# Design review: a minibinder against CspG

The target is cold shock-like protein CspG, a member of a family of small proteins that bind single-stranded nucleic acids. Its site is a sheet of exposed aromatic side chains, bordered by charged residues in the strands and loops.

Target sequence: MNNGTVKWFNSEKGFGFITNDNGSDDVFVHFSAIVSEGYKSLNEGDKVTFDTEQDPKNSRKLRAANVRVA

Starting binder sequence: SGELEEESFGLSKDERTIVKGYAQYLSDEYDLSEEQYDELYRFLARLYKREGKGLSPKEFFKRFEKRIEKFVKELKERAKANQ

Here is the predicted structure of the unmutated complex.
């Protein structure tokens, strides 16, 4: 589990980037990774918790999973 | 270091995050291969450097959406020819 801050999020297309508070690289987030009973969206500056996952076929495809607004 | 400089295309870390975000988004939407992702990243990085400086992530995509989508469709057509 990681703590991060939403760097930017395009609400029309449903994706953005999260700054990892531990200083590692920023992480791509797709709206489908957001754990919410309501709207699946984020705002710049939101504090979040998340996991990271990697596509086994493409090492450059890292993304956030289980994203929750803290 | 040469790998990092080539991938940067003269963009800052924050600017590369914009380009990388759209490359990953489009790669998901069009189910692009790793090689196609790399081609798309280079296209977007050069486009941002030449014409996108100072634009927000939303503004960059909105302004160039048609050109970006055309390039992605061309990538998909080449992949079909190779399979």
């Amino acid at each position: 589990m990681n703590n991060g801050t939403v760097k930017w999020f395009n609400s029309e297309k449903g994706f953005g980037f999260i700054t990892n508070d531990n200083g590692s690289d920023d992480v791509f987030v797709h709206f489908s990774a957001i754990v919410s009973e309501g709207y699946k969206s984020l705002n710049e500056g939101d504090k979040v918790t998340f996991d990271t996952e990697q596509d086994p076929k493409n090492s450059r495809k890292l993304r956030a999973a289980n994203v929750r607004v803290a | 270091s040469g790998e990092l400089e080539e991938e940067s295309f003269g963009l800052s870390k924050d600017e590369r995050t914009i380009v990388k975000g759209y490359a990953q988004y489009l790669s998901d939407e069009y189910d692009l291969s790793e090689e196609q992702y790399d081609e798309l990243y280079r296209f977007l990085a050069r486009l941002y450097k030449r014409e996108g400086k100072g634009l927000s992530p939303k503004e960059f995509f909105k302004r160039f959406e048609k050109r970006i989508e055309k390039f992605v469709k061309e990538l998909k057509e080449r992949a079909k020819a190779n399979q």

The target's aromatic patch includes W8, F15, F17 and F28, with K7, E12, K13, D26, R60, K61 and R63 around it. The 83-residue binder starts with helix 2 across this patch and further contacts from helices 3 and 4. All structures and binding effects here are computed, not observed. Each mutant is made from the running best, initially the starting design.

## K20→G + Y37→F

Binder K20, in helix 2, rests on target F17, and binder Y37, in helix 3, lies against target R60. When both replacements are introduced, the predicted complex is about as tight as before, and neither is kept. Glycine hardly reaches F17, phenylalanine lies against target K61, and binder Y22 loses its hydrogen bond to target N10. Neither the lysine side chain nor the tyrosine hydroxyl seems essential.

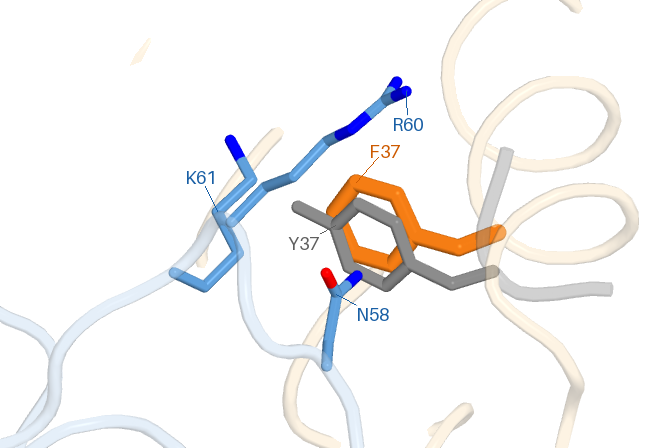
Y37→F, with the old side chain gray, the new one orange, and target N58, R60 and K61 blue. Throughout, dashed lines are the polar contacts of just the one model drawn; only those that persist from model to model count as bonds in the text.

## I18→D + L32→W

Binder I18, in helix 2, grazes target W8, while the binder's loop residue L32 grazes target K61. This mutant is predicted to weaken binding greatly and is dropped. Aspartate hydrogen-bonds to W8 and the new tryptophan brushes target K57, but other contacts with target W8, F17 and L62 disappear. Burying a charge beside the aromatic patch may cost more than a hydrogen bond repays, although the tryptophan could contribute.

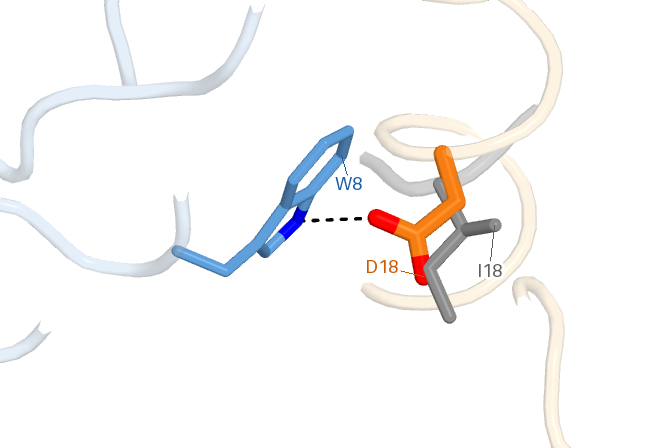
I18→D beside target W8.

## I18→T + Y25→N

In binder helix 2, I18 skims target W8, and Y25 nestles among target K13, F15 and F28. The prediction is a probable impairment, so the starting design stays. Threonine makes only glancing contacts, and asparagine keeps both phenylalanines but loses K13. Two smaller, more polar side chains probably cover the patch less well.

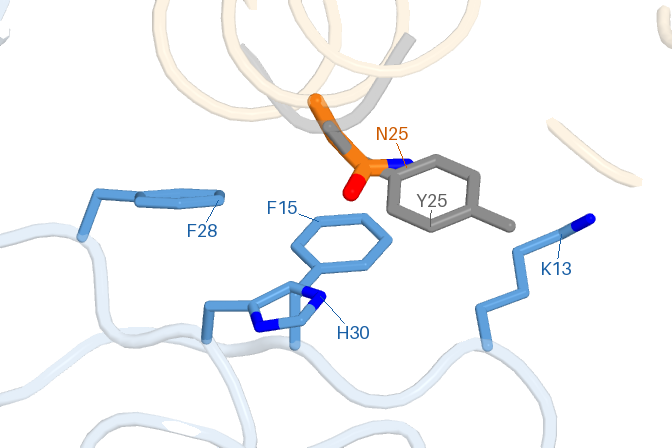
Y25→N among target K13, F15, F28 and H30.

## T17→K + Y37→R

Binder T17, in helix 2, sits on target F17, and binder Y37 meets target R60. Against the running best, the pair is predicted to make a far poorer binder and is discarded. No reliable bound arrangement emerges, so new contacts cannot be described. Repulsion between the added positive charges and target K7 and R60 is one possible cause.

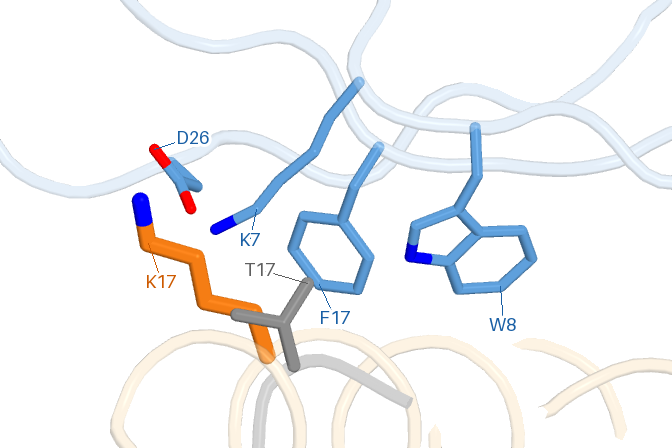
T17→K laid onto the earlier design's pose, near target K7, W8, F17 and D26.

## L32→H + E65→D

Binder L32 brushes target K61, and binder E65, in helix 4, forms a salt bridge with target K13. With these replacements, modelled binding is essentially no different, and the running best stands. Neither new residue holds a steady target contact. The shorter aspartate apparently misses K13, suggesting that this bridge adds little.

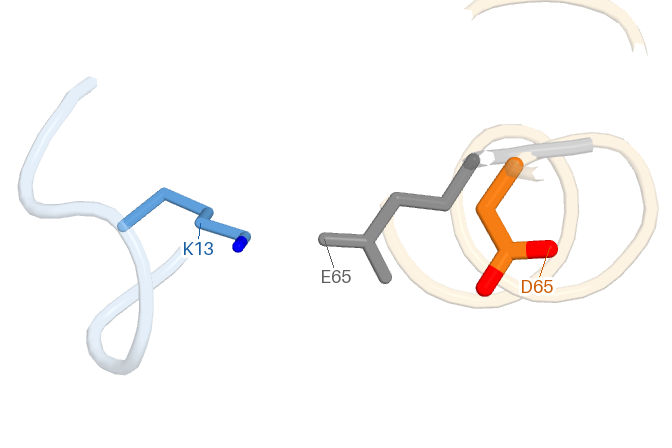
E65→D near target K13.

## T17→I + L32→F

Binder T17 leans on target F17, while binder L32 only just reaches target K61. The pair is predicted to leave binding about unchanged and is not retained. Isoleucine touches target K7 and D26 as well as F17, and the new phenylalanine finds no lasting partner. Position 17 appears to accept a hydrophobic side chain, though the extra contacts bring no evident gain.

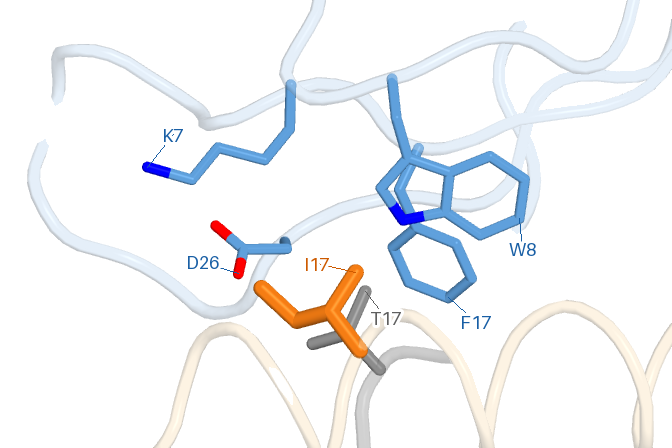
T17→I beside target K7, W8, F17 and D26.

## Q24→M

Binder Q24, in helix 2, lies against target F28 and hydrogen-bonds to the backbone of target L62. The computed verdict is a probable improvement, and this mutant becomes the running best. Methionine gives up the hydrogen bond but stays on F28, where its flexible, nonpolar chain probably suits the ring better than an amide does. Elsewhere, binder T17 gains a hydrogen bond to target W8, and binder Y25 leaves F28.

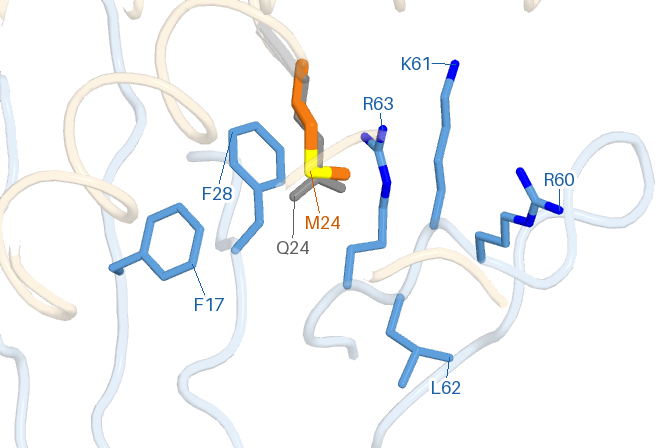
Q24→M with target F17, F28 and R60 through R63.

## M24→L + Y25→A

Binder M24 covers target F28, and binder Y25 contacts target K13 and F15. Relative to the running best, this mutant is expected to bind far more weakly and is set aside. Leucine reaches target F28 and K61, while alanine touches F15 and F28 but not K13. The hydrogen bond to target W8 also goes. Removing the tyrosine ring plausibly leaves a gap, but leucine's effect cannot be separated.

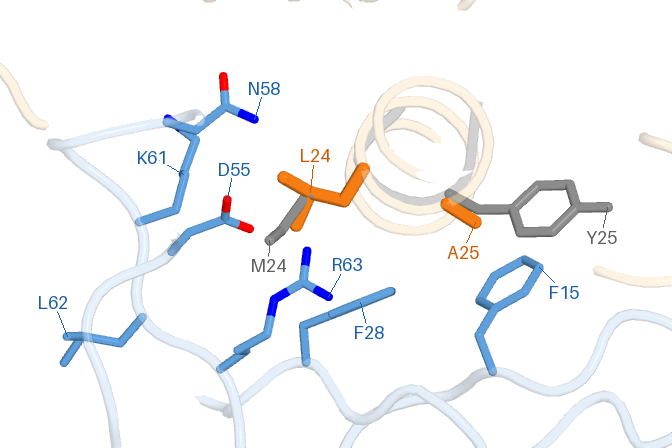
M24→L + Y25→A with target residues including F15, F28 and K61.

## G2→S + T17→S

Binder G2, in helix 1, has no stable target contact; binder T17 hydrogen-bonds to target W8 and touches target F17 and D26. When both become serine, predicted affinity stays about level, and neither is adopted. Binder S2 remains unengaged, and S17 loses only the D26 contact, probably because it preserves threonine's hydroxyl.

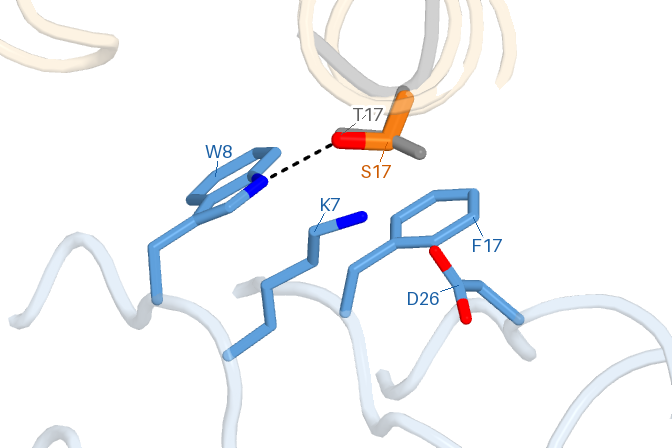
T17→S near target K7, W8, F17 and D26.

## T17→S + M24→N

Binder T17 engages target W8, F17 and D26, and binder M24 rests on target F28. The combination is predicted to weaken binding and is dropped. Serine again holds W8 and F17, and asparagine still meets F28. Since serine is tolerated in the previous mutant, the short, polar asparagine is the likelier cause.

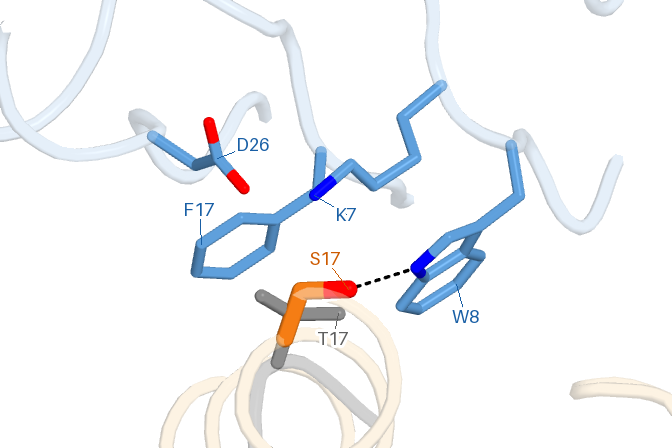
The T17→S replacement of this pair, with target K7, W8, F17 and D26.

## T17→S

Binder T17, in contact with target W8, F17 and D26, is now replaced alone. The prediction is a probable wash, and threonine stays. Serine retains the W8 hydrogen bond and the F17 contact, so threonine's methyl group seems dispensable. This also points to M24→N as the liability in the preceding pair.

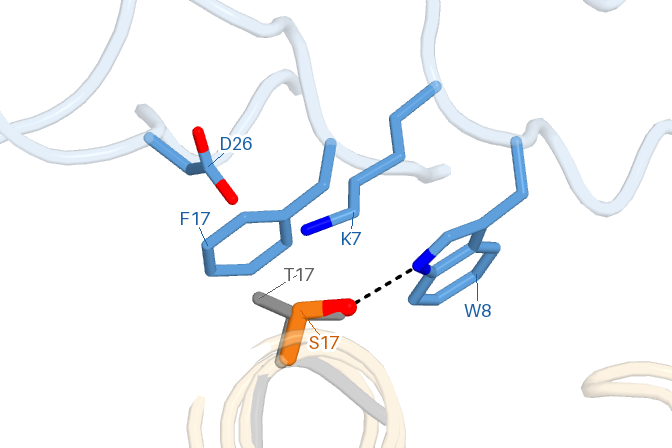
T17→S alone, beside target K7, W8, F17 and D26.

## T17→L + E34→A

Binder T17 contacts target W8, F17 and D26, and binder E34, in helix 3, touches target N58. Against the running best, the pair is predicted to make a better binder, and both replacements carry forward. Leucine forfeits the W8 hydrogen bond but spans target K7, F17 and D26, while alanine grazes target K57. Binder F61 gains target W8 and N10, and binder Y22 shifts from target N10 and F15 to target K13. Leucine may cover F17 in a way that beta-branched isoleucine cannot, but neither replacement is tested alone.

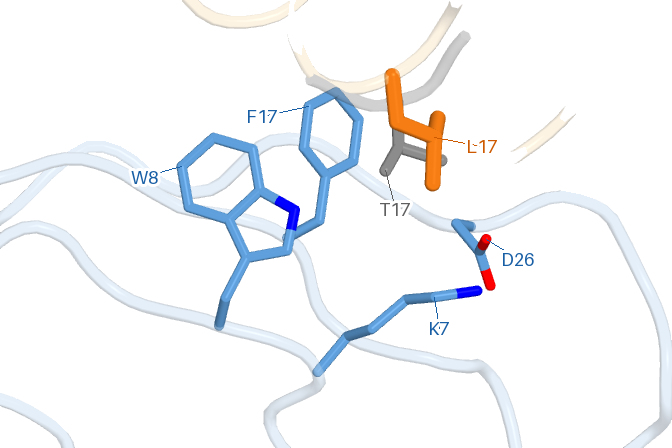
T17→L among target K7, W8, F17 and D26.

## L17→S + E51→Q

Binder L17 spans target K7, F17 and D26; binder E51, in helix 3, has no regular partner on the target. With the pair introduced, the modelled complex is weaker, and neither is kept. Serine restores the hydrogen bond to target W8 but loses K7 and D26, and glutamine stays off the interface. Leucine's nonpolar bulk seems worth more than that bond.

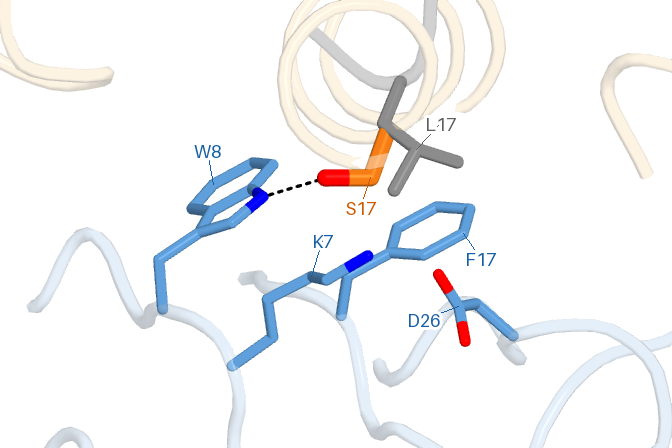
L17→S beside target K7, W8, F17 and D26.

## M24→N

Binder M24 sits against target F28. Asparagine here is predicted to weaken binding, so methionine remains. The F28 contact persists, but binder F61 loses target W8 and N10, and binder Y22 returns to target N10 and F15. As with glutamine, an amide appears to be a poorer partner for the ring than methionine's thioether.

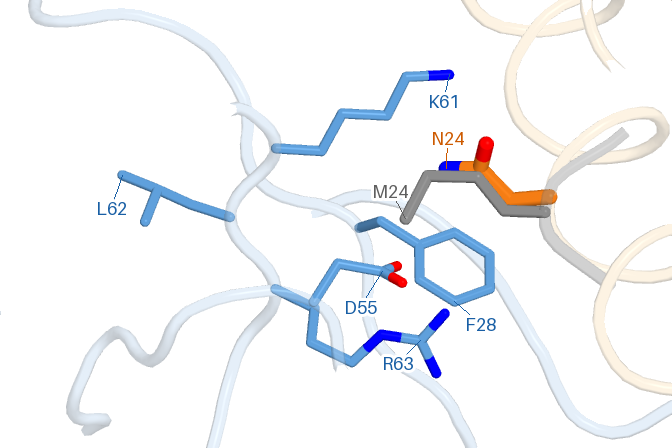
M24→N with target F28, D55, K61, L62 and R63.

## K13→N + Y25→V

The binder's own K13, in helix 2, skims target D26, while binder Y25 lies against target K13 and F15. The computed result is a probable impairment, and the mutant is discarded. Asparagine has no settled contact, and valine meets target F15 and F28 but not target K13. Valine probably lacks the ring's reach, although the other replacement may share the blame.

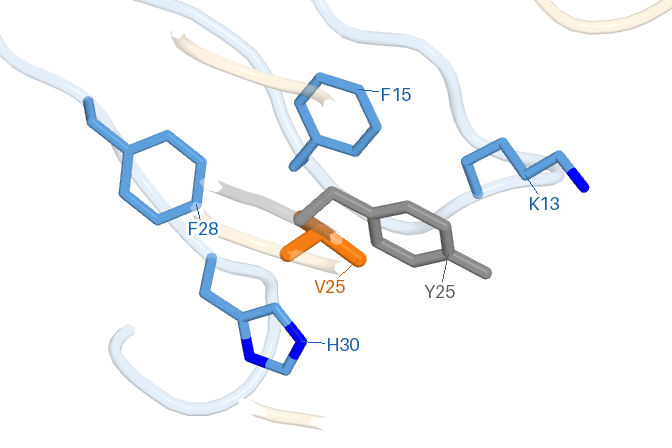
Y25→V among target K13, F15, F28 and H30.

## E3→L + Y22→A

Binder E3, in helix 1, forms a salt bridge with target R60, and binder Y22, in helix 2, leans on target K13. Compared with the running best, this mutant is predicted to bind better and takes its place. Leucine makes no steady target contact, and alanine only brushes target F15. In helix 4, binder K58 gains a salt bridge with target E12, while binder F61 loses target W8 and N10. Removing the bulky tyrosine may let that helix settle differently, but the contacts do not establish which replacement helps.

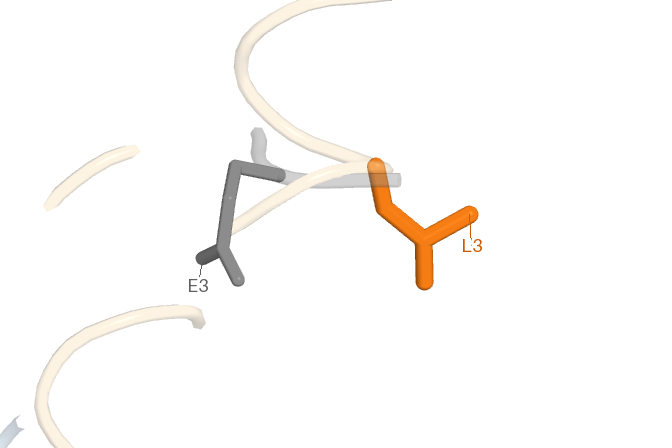
E3→L, with the old binder laid onto the new pose and no target residue close enough to draw.

## L17→Y + M24→Y

Binder L17 covers target K7, F17 and D26, and binder M24 covers target F28. When both become tyrosine, the predicted complex is weaker, and the pair is rejected. Binder Y17 loses K7 but hydrogen-bonds to the backbone of D26; binder Y24 adds target K61 and a hydrogen bond to the backbone of target L62. The added contacts do not explain the decline, though rigid rings may crowd one or both positions.

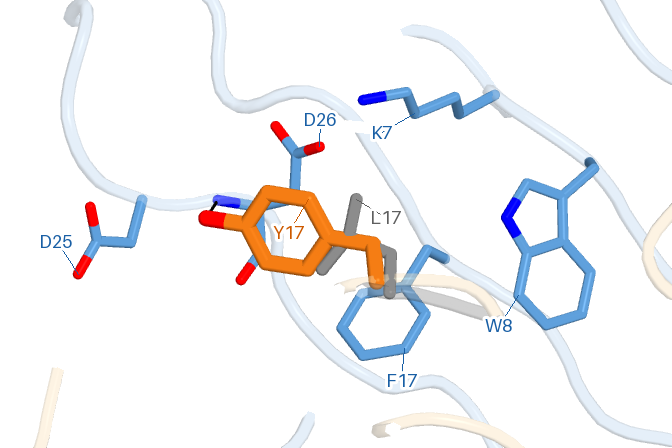
L17→Y near target K7, W8, F17, D25 and D26.

## Y25→F + A34→E

Binder Y25 rests on target K13 and F15, while binder A34 has no consistent contact. These replacements are predicted to leave binding much the same and are not carried forward. Phenylalanine keeps both contacts, suggesting that the ring matters more than the hydroxyl. Glutamate regains target N58 to little apparent effect, which hints that leucine supplies the earlier gain from T17→L + E34→A.

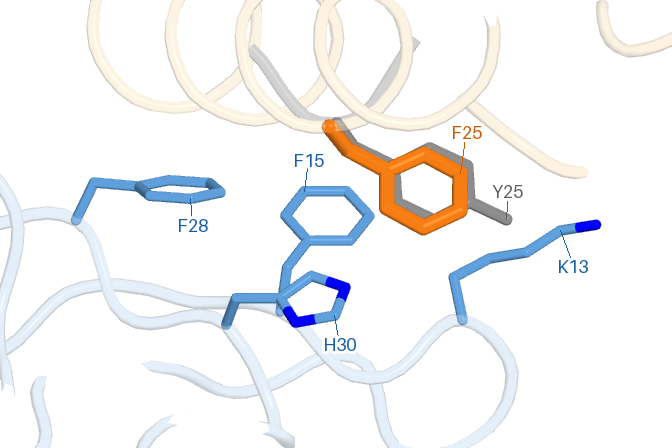
Y25→F beside target K13, F15, F28 and H30.

## Y25→F + K58→V

Binder Y25 contacts target K13 and F15, and binder K58 pairs with target E12. The modelled outcome is a probable wash, leaving the running best in place. Phenylalanine again preserves the ring's contacts, while valine exchanges the salt bridge for a contact with target N10. That bridge therefore seems replaceable.

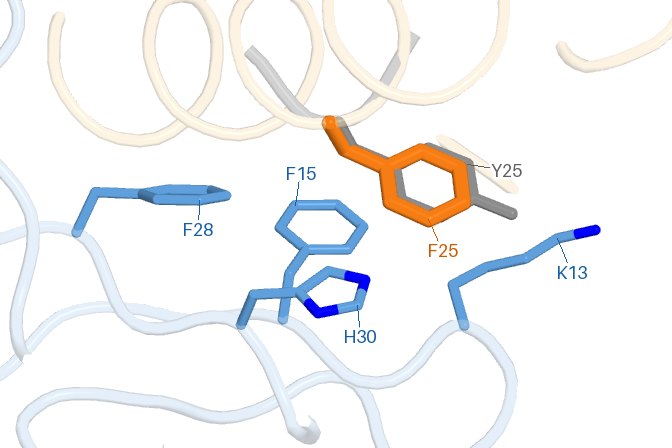
The Y25→F replacement of this pair, with target K13, F15, F28 and H30.

## E3→L + T17→L + Y22→A + Q24→M + E34→A

The overall best design carries these five replacements. It is predicted to bind far better than the start, and its interface is modelled with confidence.

Final binder sequence: SGLLEEESFGLSKDERLIVKGAAMYLSDEYDLSAEQYDELYRFLARLYKREGKGLSPKEFFKRFEKRIEKFVKELKERAKANQ

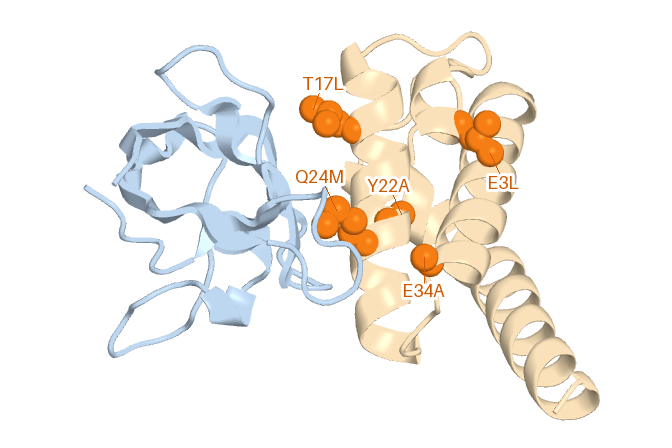
The final complex, with the target pale blue, the binder pale orange, and side chains that differ from the start as orange spheres.

## What CspG wants from a binder

The predictions favor a helix that covers the aromatic patch with well-fitted nonpolar side chains. Binder positions 17, 24 and 25 appear to carry the interface: leucine at 17 over target F17, methionine at 24 on target F28, and tyrosine or phenylalanine at 25 against target K13 and F15. Methionine has the cleanest support, from single replacements. Alanine at 22 is favored in combination with leucine at 3. Binder P57 and F61 extend the coverage to target W8 and F15, but neither is varied.

Around this center, binder D14, D28, D31, K58 and E65 form salt bridges with target K7, R63, K57, E12 and K13, respectively. Mutants lacking either of the last two bridges show little predicted change in binding, and the others are untested.

The predictions disfavor amides at binder position 24. On the less certain evidence of paired replacements, they also disfavor small side chains at 25, aspartate at 18, positive charges at 17 and 37 together, and tyrosines at both 17 and 24. Across this patch, they favor nonpolar fit over additional hydrogen bonds.